The binder covered a surface of short strands and loops on an acetyltransferase from Eubacteriales, running from a glycine-rich stretch with an exposed tryptophan to the aromatic and aliphatic side chains at the end of the target sequence.

Target sequence: MILDRCGNNVNICNMSSFSTRVETGNNSGIGYKAKITGPCTIGDNVIMGPEVYVFTKNHIIDDVNIPIKYQGSTEDKRVYIGNDCWIGCRAMLMPGVKIGKGAVVGAGAVVTKDVPDFAVVCGGYQLRF

Starting design, a helical minibinder: SFRAEVLNDPRWRELMRELRKVTVGSEDLKTLQEMSRKIVEEMISFMRETFPEYKEEIEEMIQ

In silico complex, binder last:
Amino acid sequence: MILDRCGNNVNICNMSSFSTRVETGNNSGIGYKAKITGPCTIGDNVIMGPEVYVFTKNHIIDDVNIPIKYQGSTEDKRVYIGNDCWIGCRAMLMPGVKIGKGAVVGAGAVVTKDVPDFAVVCGGYQLRF
Amino acid sequence: SFRAEVLNDPRWRELMRELRKVTVGSEDLKTLQEMSRKIVEEMISFMRETFPEYKEEIEEMIQ
């Protein structure tokens, strides 16, 4: 299992799958059954719950008369997870999102937009500092 | 600033610690989401009660 960059004291849980384009800082973890489909930068002291899913691409479907395989996909858009973030179980991070430092992403949250530093995205709320 | 006062308040830090524990807890997803909602509602109540002079800023923060 090879990371592009890896800090000290990194915990990678069983059954996780991730791209070779993943970087981690110090004291961070990749959770049980996590799936990181492309480039992702994980900062220091990041806690990740089980079954977190990181997408970095979307498929392009512009012409219904052409099979999907000939219509291409977007380029990989790197996902960034800042220092001291807590990413809840079964959270989904969409391509290109940047999660600010100290943010909490709640269990089952679907993150489609950048999350500011120290923000809370959970429980049906977004508390934006 | 208002934000610095909230982020450094002992009660806010305690609520954030509780929320973090729930965020990575071992309960089923529906239970974790419900527990998280209650904690966030308490965070909102705390801000409204403790910083009433910042009412407009608090309401802008919540989405």
């Amino acid at each position: 299992m090879i990371l592009d960059r890896c800090g000290n004291n990194v915990n990678i849980c069983n059954m996780s799958s991730f791209s070779t384009r993943v970087e981690t800082g110090n004291n961070s973890g990749i959770g049980y059954k996590a799936k990181i489909t492309g480039p992702c930068t994980i900062g220091d002291n990041v806690i990740m719950g089980p079954e977190v899913y990181v997408f970095t691409k979307n498929h392009i479907i512009d012409d219904v008369n052409i099979p999907i395989k000939y219509q291409g996909s977007t380029e990989d858009k790197r996902v960034y997870i800042g220092n001291d973030c807590w990413i809840g179980c079964r959270a989904m991070l969409m391509p290109g999102v940047k999660i600010g430092k100290g943010a909490v992403v709640g269990a089952g949250a679907v993150v489609t937009k950048d999350v500011p530093d120290f923000a809370v995205v959970c429980g049906g709320y977004q508390l934006r500092f | 600033s208002f934000r610095a006062e909230v982020l450094n308040d002992p009660r806010w830090r305690e609520l954030m610690r509780e929320l973090r524990k729930v965020t990575v807890g071992s309960e089923d997803l529906k239970t974790l989401q419900e527990m998280s909602r209650k904690i966030v509602e308490e965070m909102i109540s705390f801000m409204r009660e403790t910083f009433p002079e910042y009412k407009e800023e608090i309401e802008e923060m919540i989405q």

All structures and binding outcomes here came from computation, with nothing measured. Mutations were always in the binder, and each candidate was built from and compared with the reference, the best design up to that point.

## Candidate 1

Arg20 to His, Met61 to Lys and Gln63 to Lys together ranked far worse. Arg20 in helix 2 had rested on target Trp86, while Met61 and Gln63 had made backbone hydrogen bonds to target Arg128 and Gln126. No reliable pose emerged, so any charge repulsion between the lysines and target Arg128 remained conjecture.

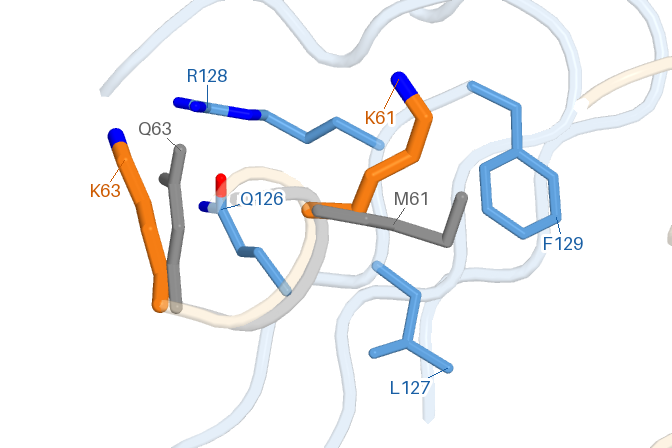
Met61 to Lys and Gln63 to Lys near target Gln126 to Phe129, with old side chains gray, new ones orange and the target blue. These views use one predicted model apiece and draw its polar contacts as dashes; only those that persist from model to model count as bonds in the text.

## Candidate 2

Arg37 to Gln with Gln63 to Asp left computed binding about level. In helix 3, Gln37 still touched target Gly123 but lacked arginine's hydrogen bond to it. Terminal Asp63 lost contact with target Arg128 but kept the backbone bond to Gln126, which needs no particular side chain. The reference stayed.

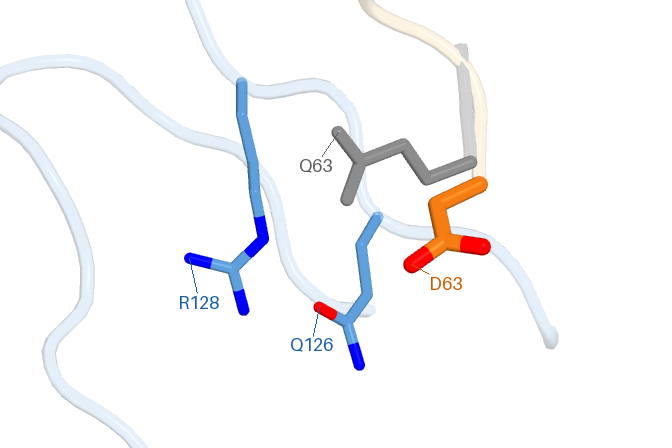
Gln63 to Asp beside target Gln126 and Arg128.

## Candidate 3

The combination of Glu41 to Val, Met61 to Pro and Ile62 to Arg underperformed in silico. Val41 in helix 3 could not replace glutamate's hydrogen bond to target Tyr125. Pro61, which has no amide hydrogen, lost the backbone bond to target Arg128 and lay against Gly124 and Tyr125. Arg62 gave up isoleucine's packing on target Tyr125 and Leu127. Any of these losses could have mattered.

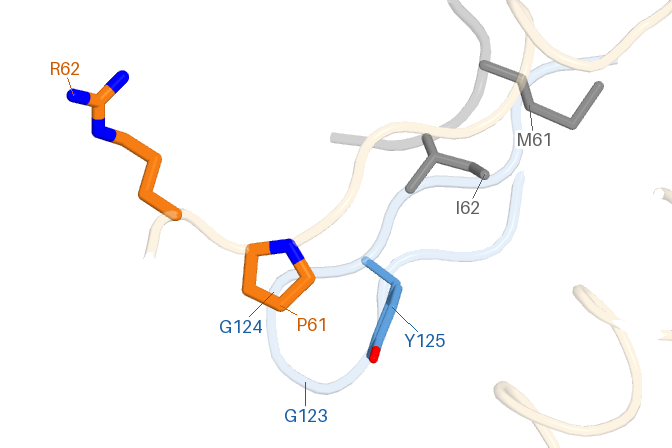
Met61 to Pro and Ile62 to Arg near target Gly123 to Tyr125, with the old binder overlaid on the new pose.

## Candidate 4

Arg20 to Trp gave a poorer predicted binder. The ring kept contact with target Trp86 and added Ile47, but neighboring binder Leu19 left target Val104 and Val120. The bulk may have shifted helix 2 off its hydrophobic seat.

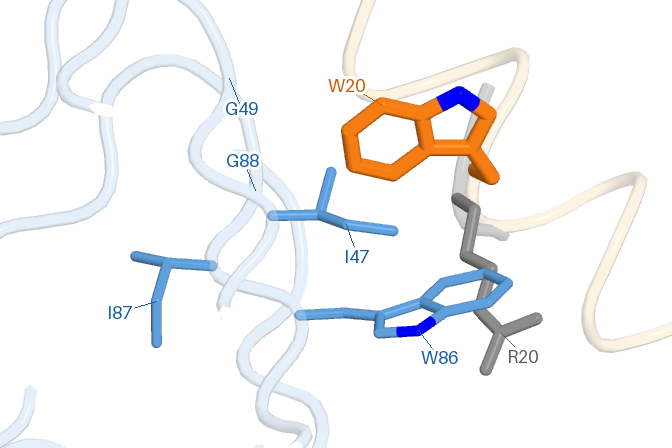
Arg20 to Trp near target Ile47 and Trp86, with the old binder overlaid on the new pose.

## Candidate 5

With Leu29 to Ala and Leu32 to Phe, computed binding went down. Both helix 3 leucines had covered target Ala107. Ala29 only grazed that area, and although Phe32 reached target Cys89 as well as Ala107, the exchange apparently fitted less well.

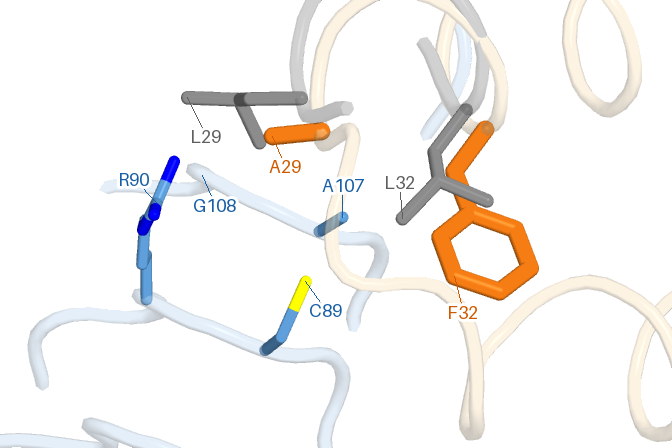
Leu29 to Ala and Leu32 to Phe near target Cys89, Arg90 and Ala107.

## Candidate 6

Thr23 to Ala ranked better. Threonine in helix 2 had leaned on target Trp86 and Val104. Alanine instead made a backbone hydrogen bond with target Cys89, and binder Val24 reached target Gly49. The smaller side chain probably let the two backbones approach. This became the reference.

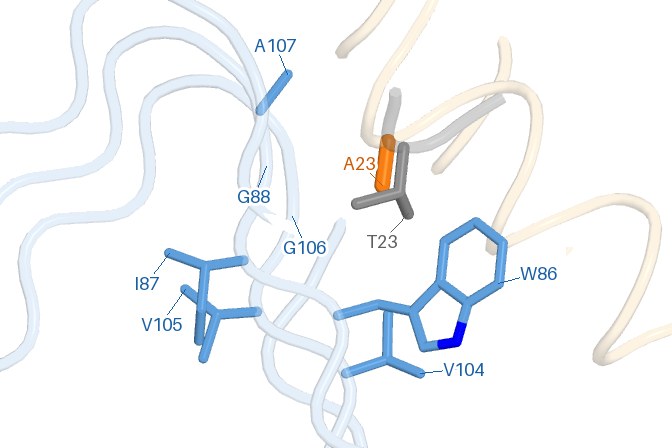
Thr23 to Ala near target Trp86, Gly88 and Val104.

## Candidate 7

For Ala23 to Phe plus Leu29 to Val, predicted affinity was far lower. Phe23 spread over target Trp86, Gly88, Val104 and Gly106, but the Cys89 hydrogen bond vanished. Val29 traded target Ala107 and Gly108 for Arg90. Broader packing seemed a poor substitute for close approach, though the mutations were not separated.

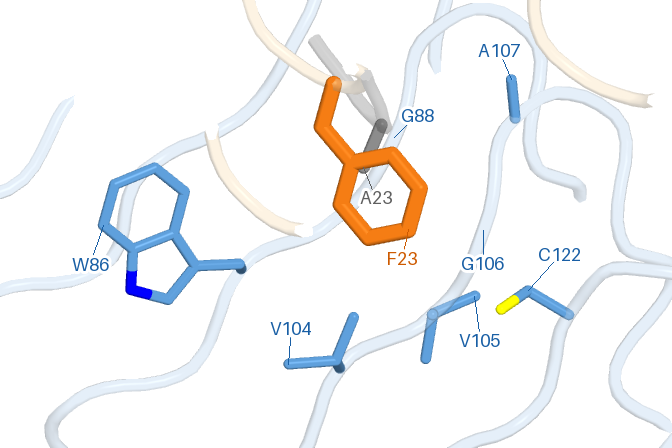
Ala23 to Phe among target Trp86, Gly88, Val104 and Gly106.

## Candidate 8

Ala23 to Tyr also ranked worse. Tyrosine lay against target Pro50 and Cys89 without the backbone bond, and binder Val24 again lost target Gly49. This single mutation supported the inference that position 23 had little room.

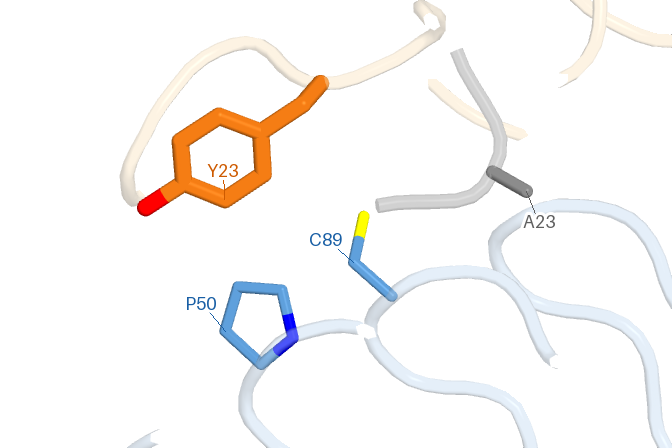
Ala23 to Tyr by target Pro50 and Cys89, with the old binder overlaid on the new pose.

## Candidate 9

Arg3 to Gln with Ser36 to Glu outperformed the reference in silico. Gln3 in helix 1 kept target Phe129 but lost Phe118. In helix 3, Ser36 had hardly reached the target, whereas the longer glutamate contacted Gly106, Ala107 and Cys122 and hydrogen-bonded to the Ala107 backbone. That looked the likelier source of the gain, although it was not isolated. Both mutations were carried forward.

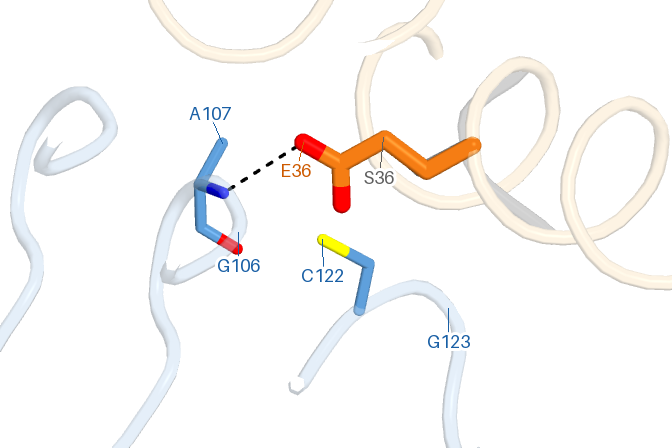
Ser36 to Glu near target Gly106, Ala107, Cys122 and Gly123.

## Candidate 10

Glu5 to Asp and Val40 to Ala lowered computed binding. Position 5 in helix 1 made no lasting contact either way. Val40 in helix 3 had sat among target Cys122, Tyr125 and Leu127, of which alanine reached only Tyr125, probably leaving a gap.

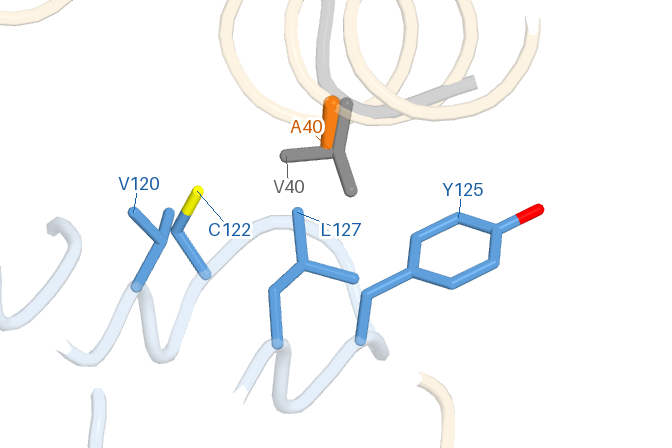
Val40 to Ala near target Cys122, Tyr125 and Leu127.

## Candidate 11

Leu19 to Phe made a much poorer predicted binder. The ring retained target Val104, Val120 and Cys122 and added Gly106, yet binder Glu41 lost its hydrogen bond to target Tyr125, and binder Arg37 and Ile62 also lost contacts. Extra bulk under helix 2 may have levered other parts away.

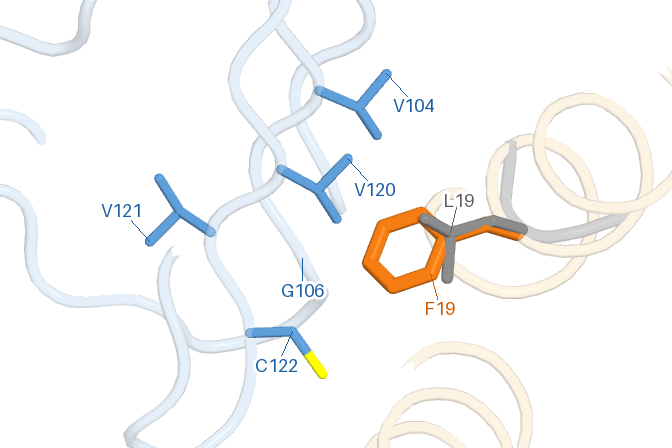
Leu19 to Phe against target Val104, Gly106, Val120 and Cys122.

## Candidate 12

The candidate with Gln3 to Glu and Val24 to Ala ranked worse. Glu3 still met target Phe129. Ala24 kept target Trp86 but lost Gly49, and the bond between binder Ala23 and target Cys89 disappeared. Valine may have steadied this end of helix 2.

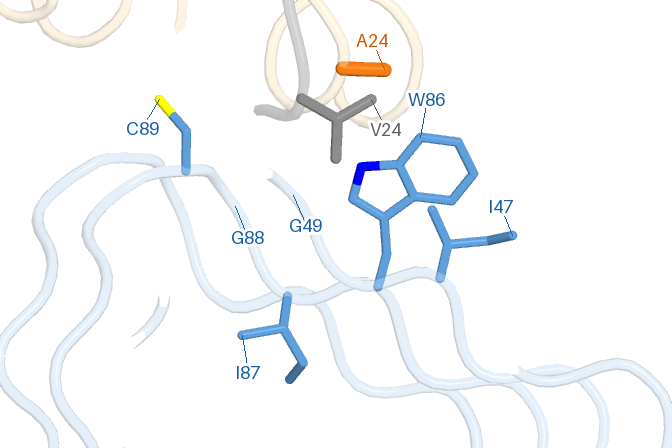
Val24 to Ala near target Gly49, Trp86 and Cys89.

## Candidate 13

Leu19 to Val, Leu32 to Lys and Ile44 to Val together lowered predicted affinity. Val19 only brushed target Val104 and Cys122. Val44 in helix 3 lost target Tyr125 and scarcely reached Leu127, while Lys32 brought a charge beside target Cys89 and Ala107. Packing thinned, but no single mutation could be blamed.

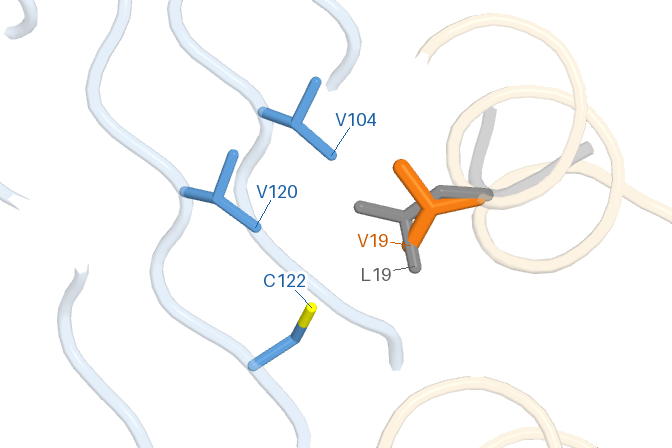
Leu19 to Val near target Val104, Val120 and Cys122.

## Candidate 14

Val40 to Ala, this time alone, sent computed binding sharply down. Target Cys122 and Leu127 again slipped out of reach, and binder Phe2, Met16 and Val24 lost contacts too. Valine's branched side chain appeared to anchor the interface. Why the drop exceeded that of candidate 10 was unclear.

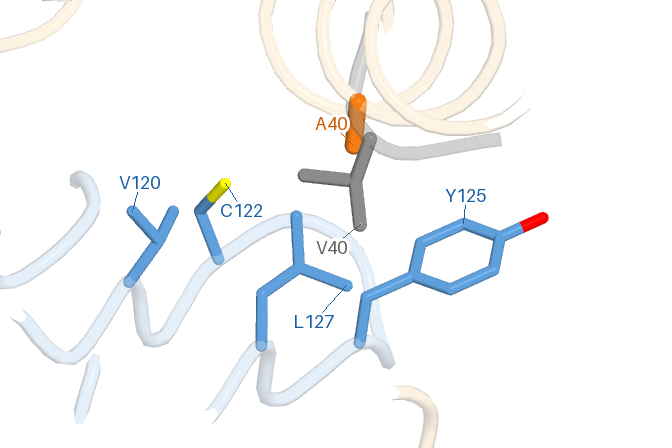
Val40 to Ala beside target Val120, Cys122, Tyr125 and Leu127.

## Candidate 15

Val6 to Trp underperformed badly in silico. Valine in helix 1 had helped enclose target Phe129. Tryptophan may have overfilled that space, but the pose was too uncertain to tell.

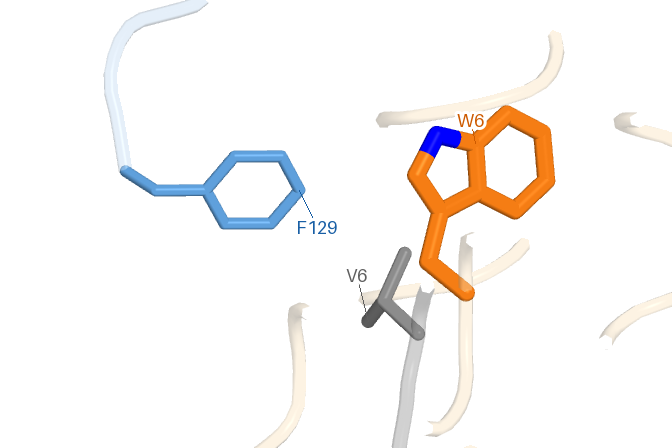
Val6 to Trp beside target Phe129, with the variant overlaid on the earlier pose.

## Candidate 16

Glu5 to Asp, Leu19 to Val and Glu27 to Ala produced a better predicted binder. Position 5 and loop position 27 had no lasting target contact before or after. Val19 kept only target Cys122, giving up Val104 and Val120, while binder Met43 gained target Leu127. These contacts did not explain the gain, and Val19 had also appeared in the lower-ranked candidate 13. All three mutations entered the reference.

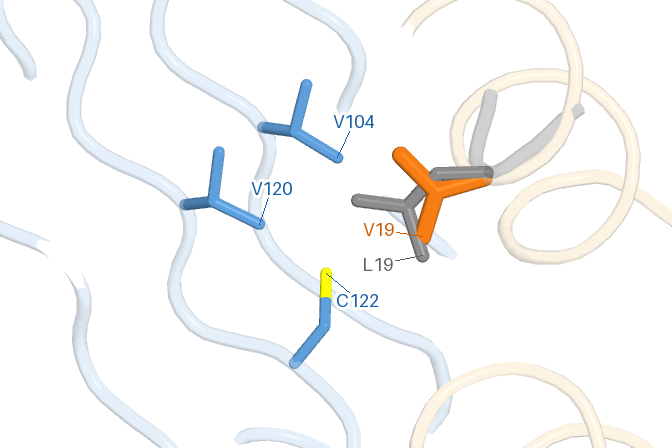
Leu19 to Val facing target Val104, Val120 and Cys122.

## Candidate 17

With Trp12 to Phe, Glu36 to Ser and Met61 to Leu, the design ranked far worse. Trp12 in helix 2 and Met61 in helix 4 had both touched target Phe129, and Glu36 had bonded to the backbone of target Ala107 and Gly123. No dependable pose remained to show which change mattered.

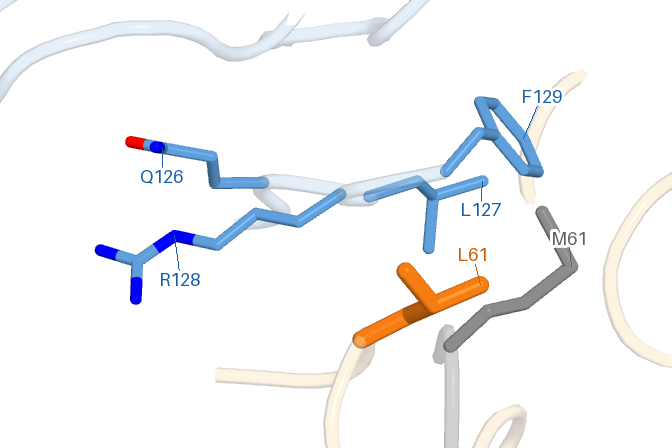
Met61 to Leu near target Leu127, Arg128 and Phe129.

## Candidate 18

Predicted affinity was lower after Gly25 to Ser and Ser26 to Gly. In the loop between helices 2 and 3, a faint contact with target Cys89 gave way to one with Pro50. That explained little, though the turn may have needed glycine's flexibility at position 25.

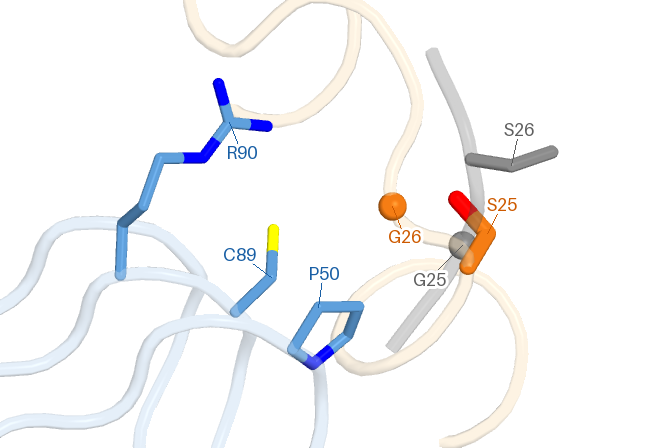
Gly25 to Ser and Ser26 to Gly near target Pro50, Cys89 and Arg90.

## Candidate 19

Asp9 to His and Thr31 to Asp made no appreciable difference to the ranking. Neither position, in the first loop and helix 3 respectively, engaged the target before or after. The reference was retained.

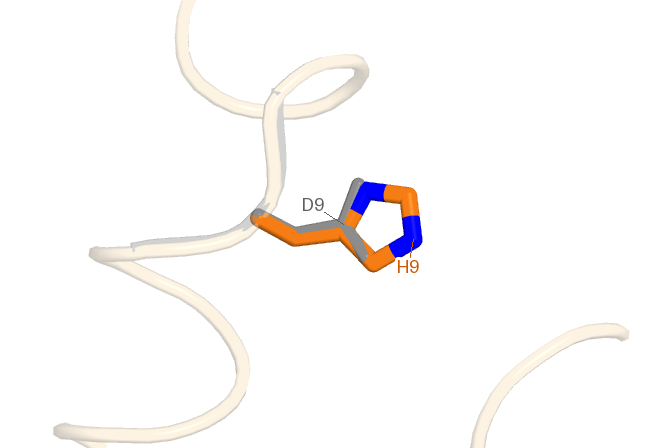
Asp9 to His, with no target residue close enough to draw.

## The resulting design

Candidate 16 was the best overall, ranking far better than the start with a confidently predicted interface. It carried Arg3 to Gln, Glu5 to Asp, Leu19 to Val, Thr23 to Ala, Glu27 to Ala and Ser36 to Glu.

Final sequence: SFQADVLNDPRWRELMREVRKVAVGSADLKTLQEMERKIVEEMISFMRETFPEYKEEIEEMIQ

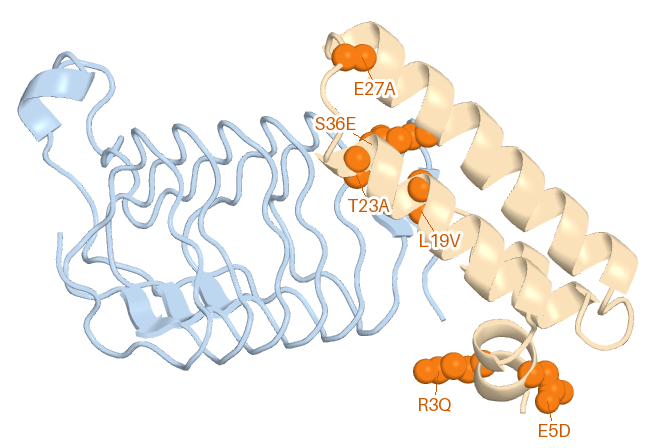
The final complex, with the target pale blue, the binder pale orange and side chains that differ from the start as orange spheres.

The predictions favored close fit over bulk. The clearest preferences were a small residue at binder position 23, allowing a backbone bond to target Cys89, and Val40 against target Cys122, Tyr125 and Leu127. Position 19 suited a modest aliphatic side chain, and Val6 belonged with Trp12 and Met61 around target Phe129.

Combined mutations suggested, less firmly, Glu36 reaching the target backbone at Ala107 and Gly123, Glu41 bonding to target Tyr125, and aliphatic residues at binder positions 24, 29, 32, 44 and 62. The predictions argued against the aromatic replacements tried at positions 6, 19, 20 and 23, shrinking Val40, moving Gly25, and disturbing the binder's C-terminal backbone pairing with the target.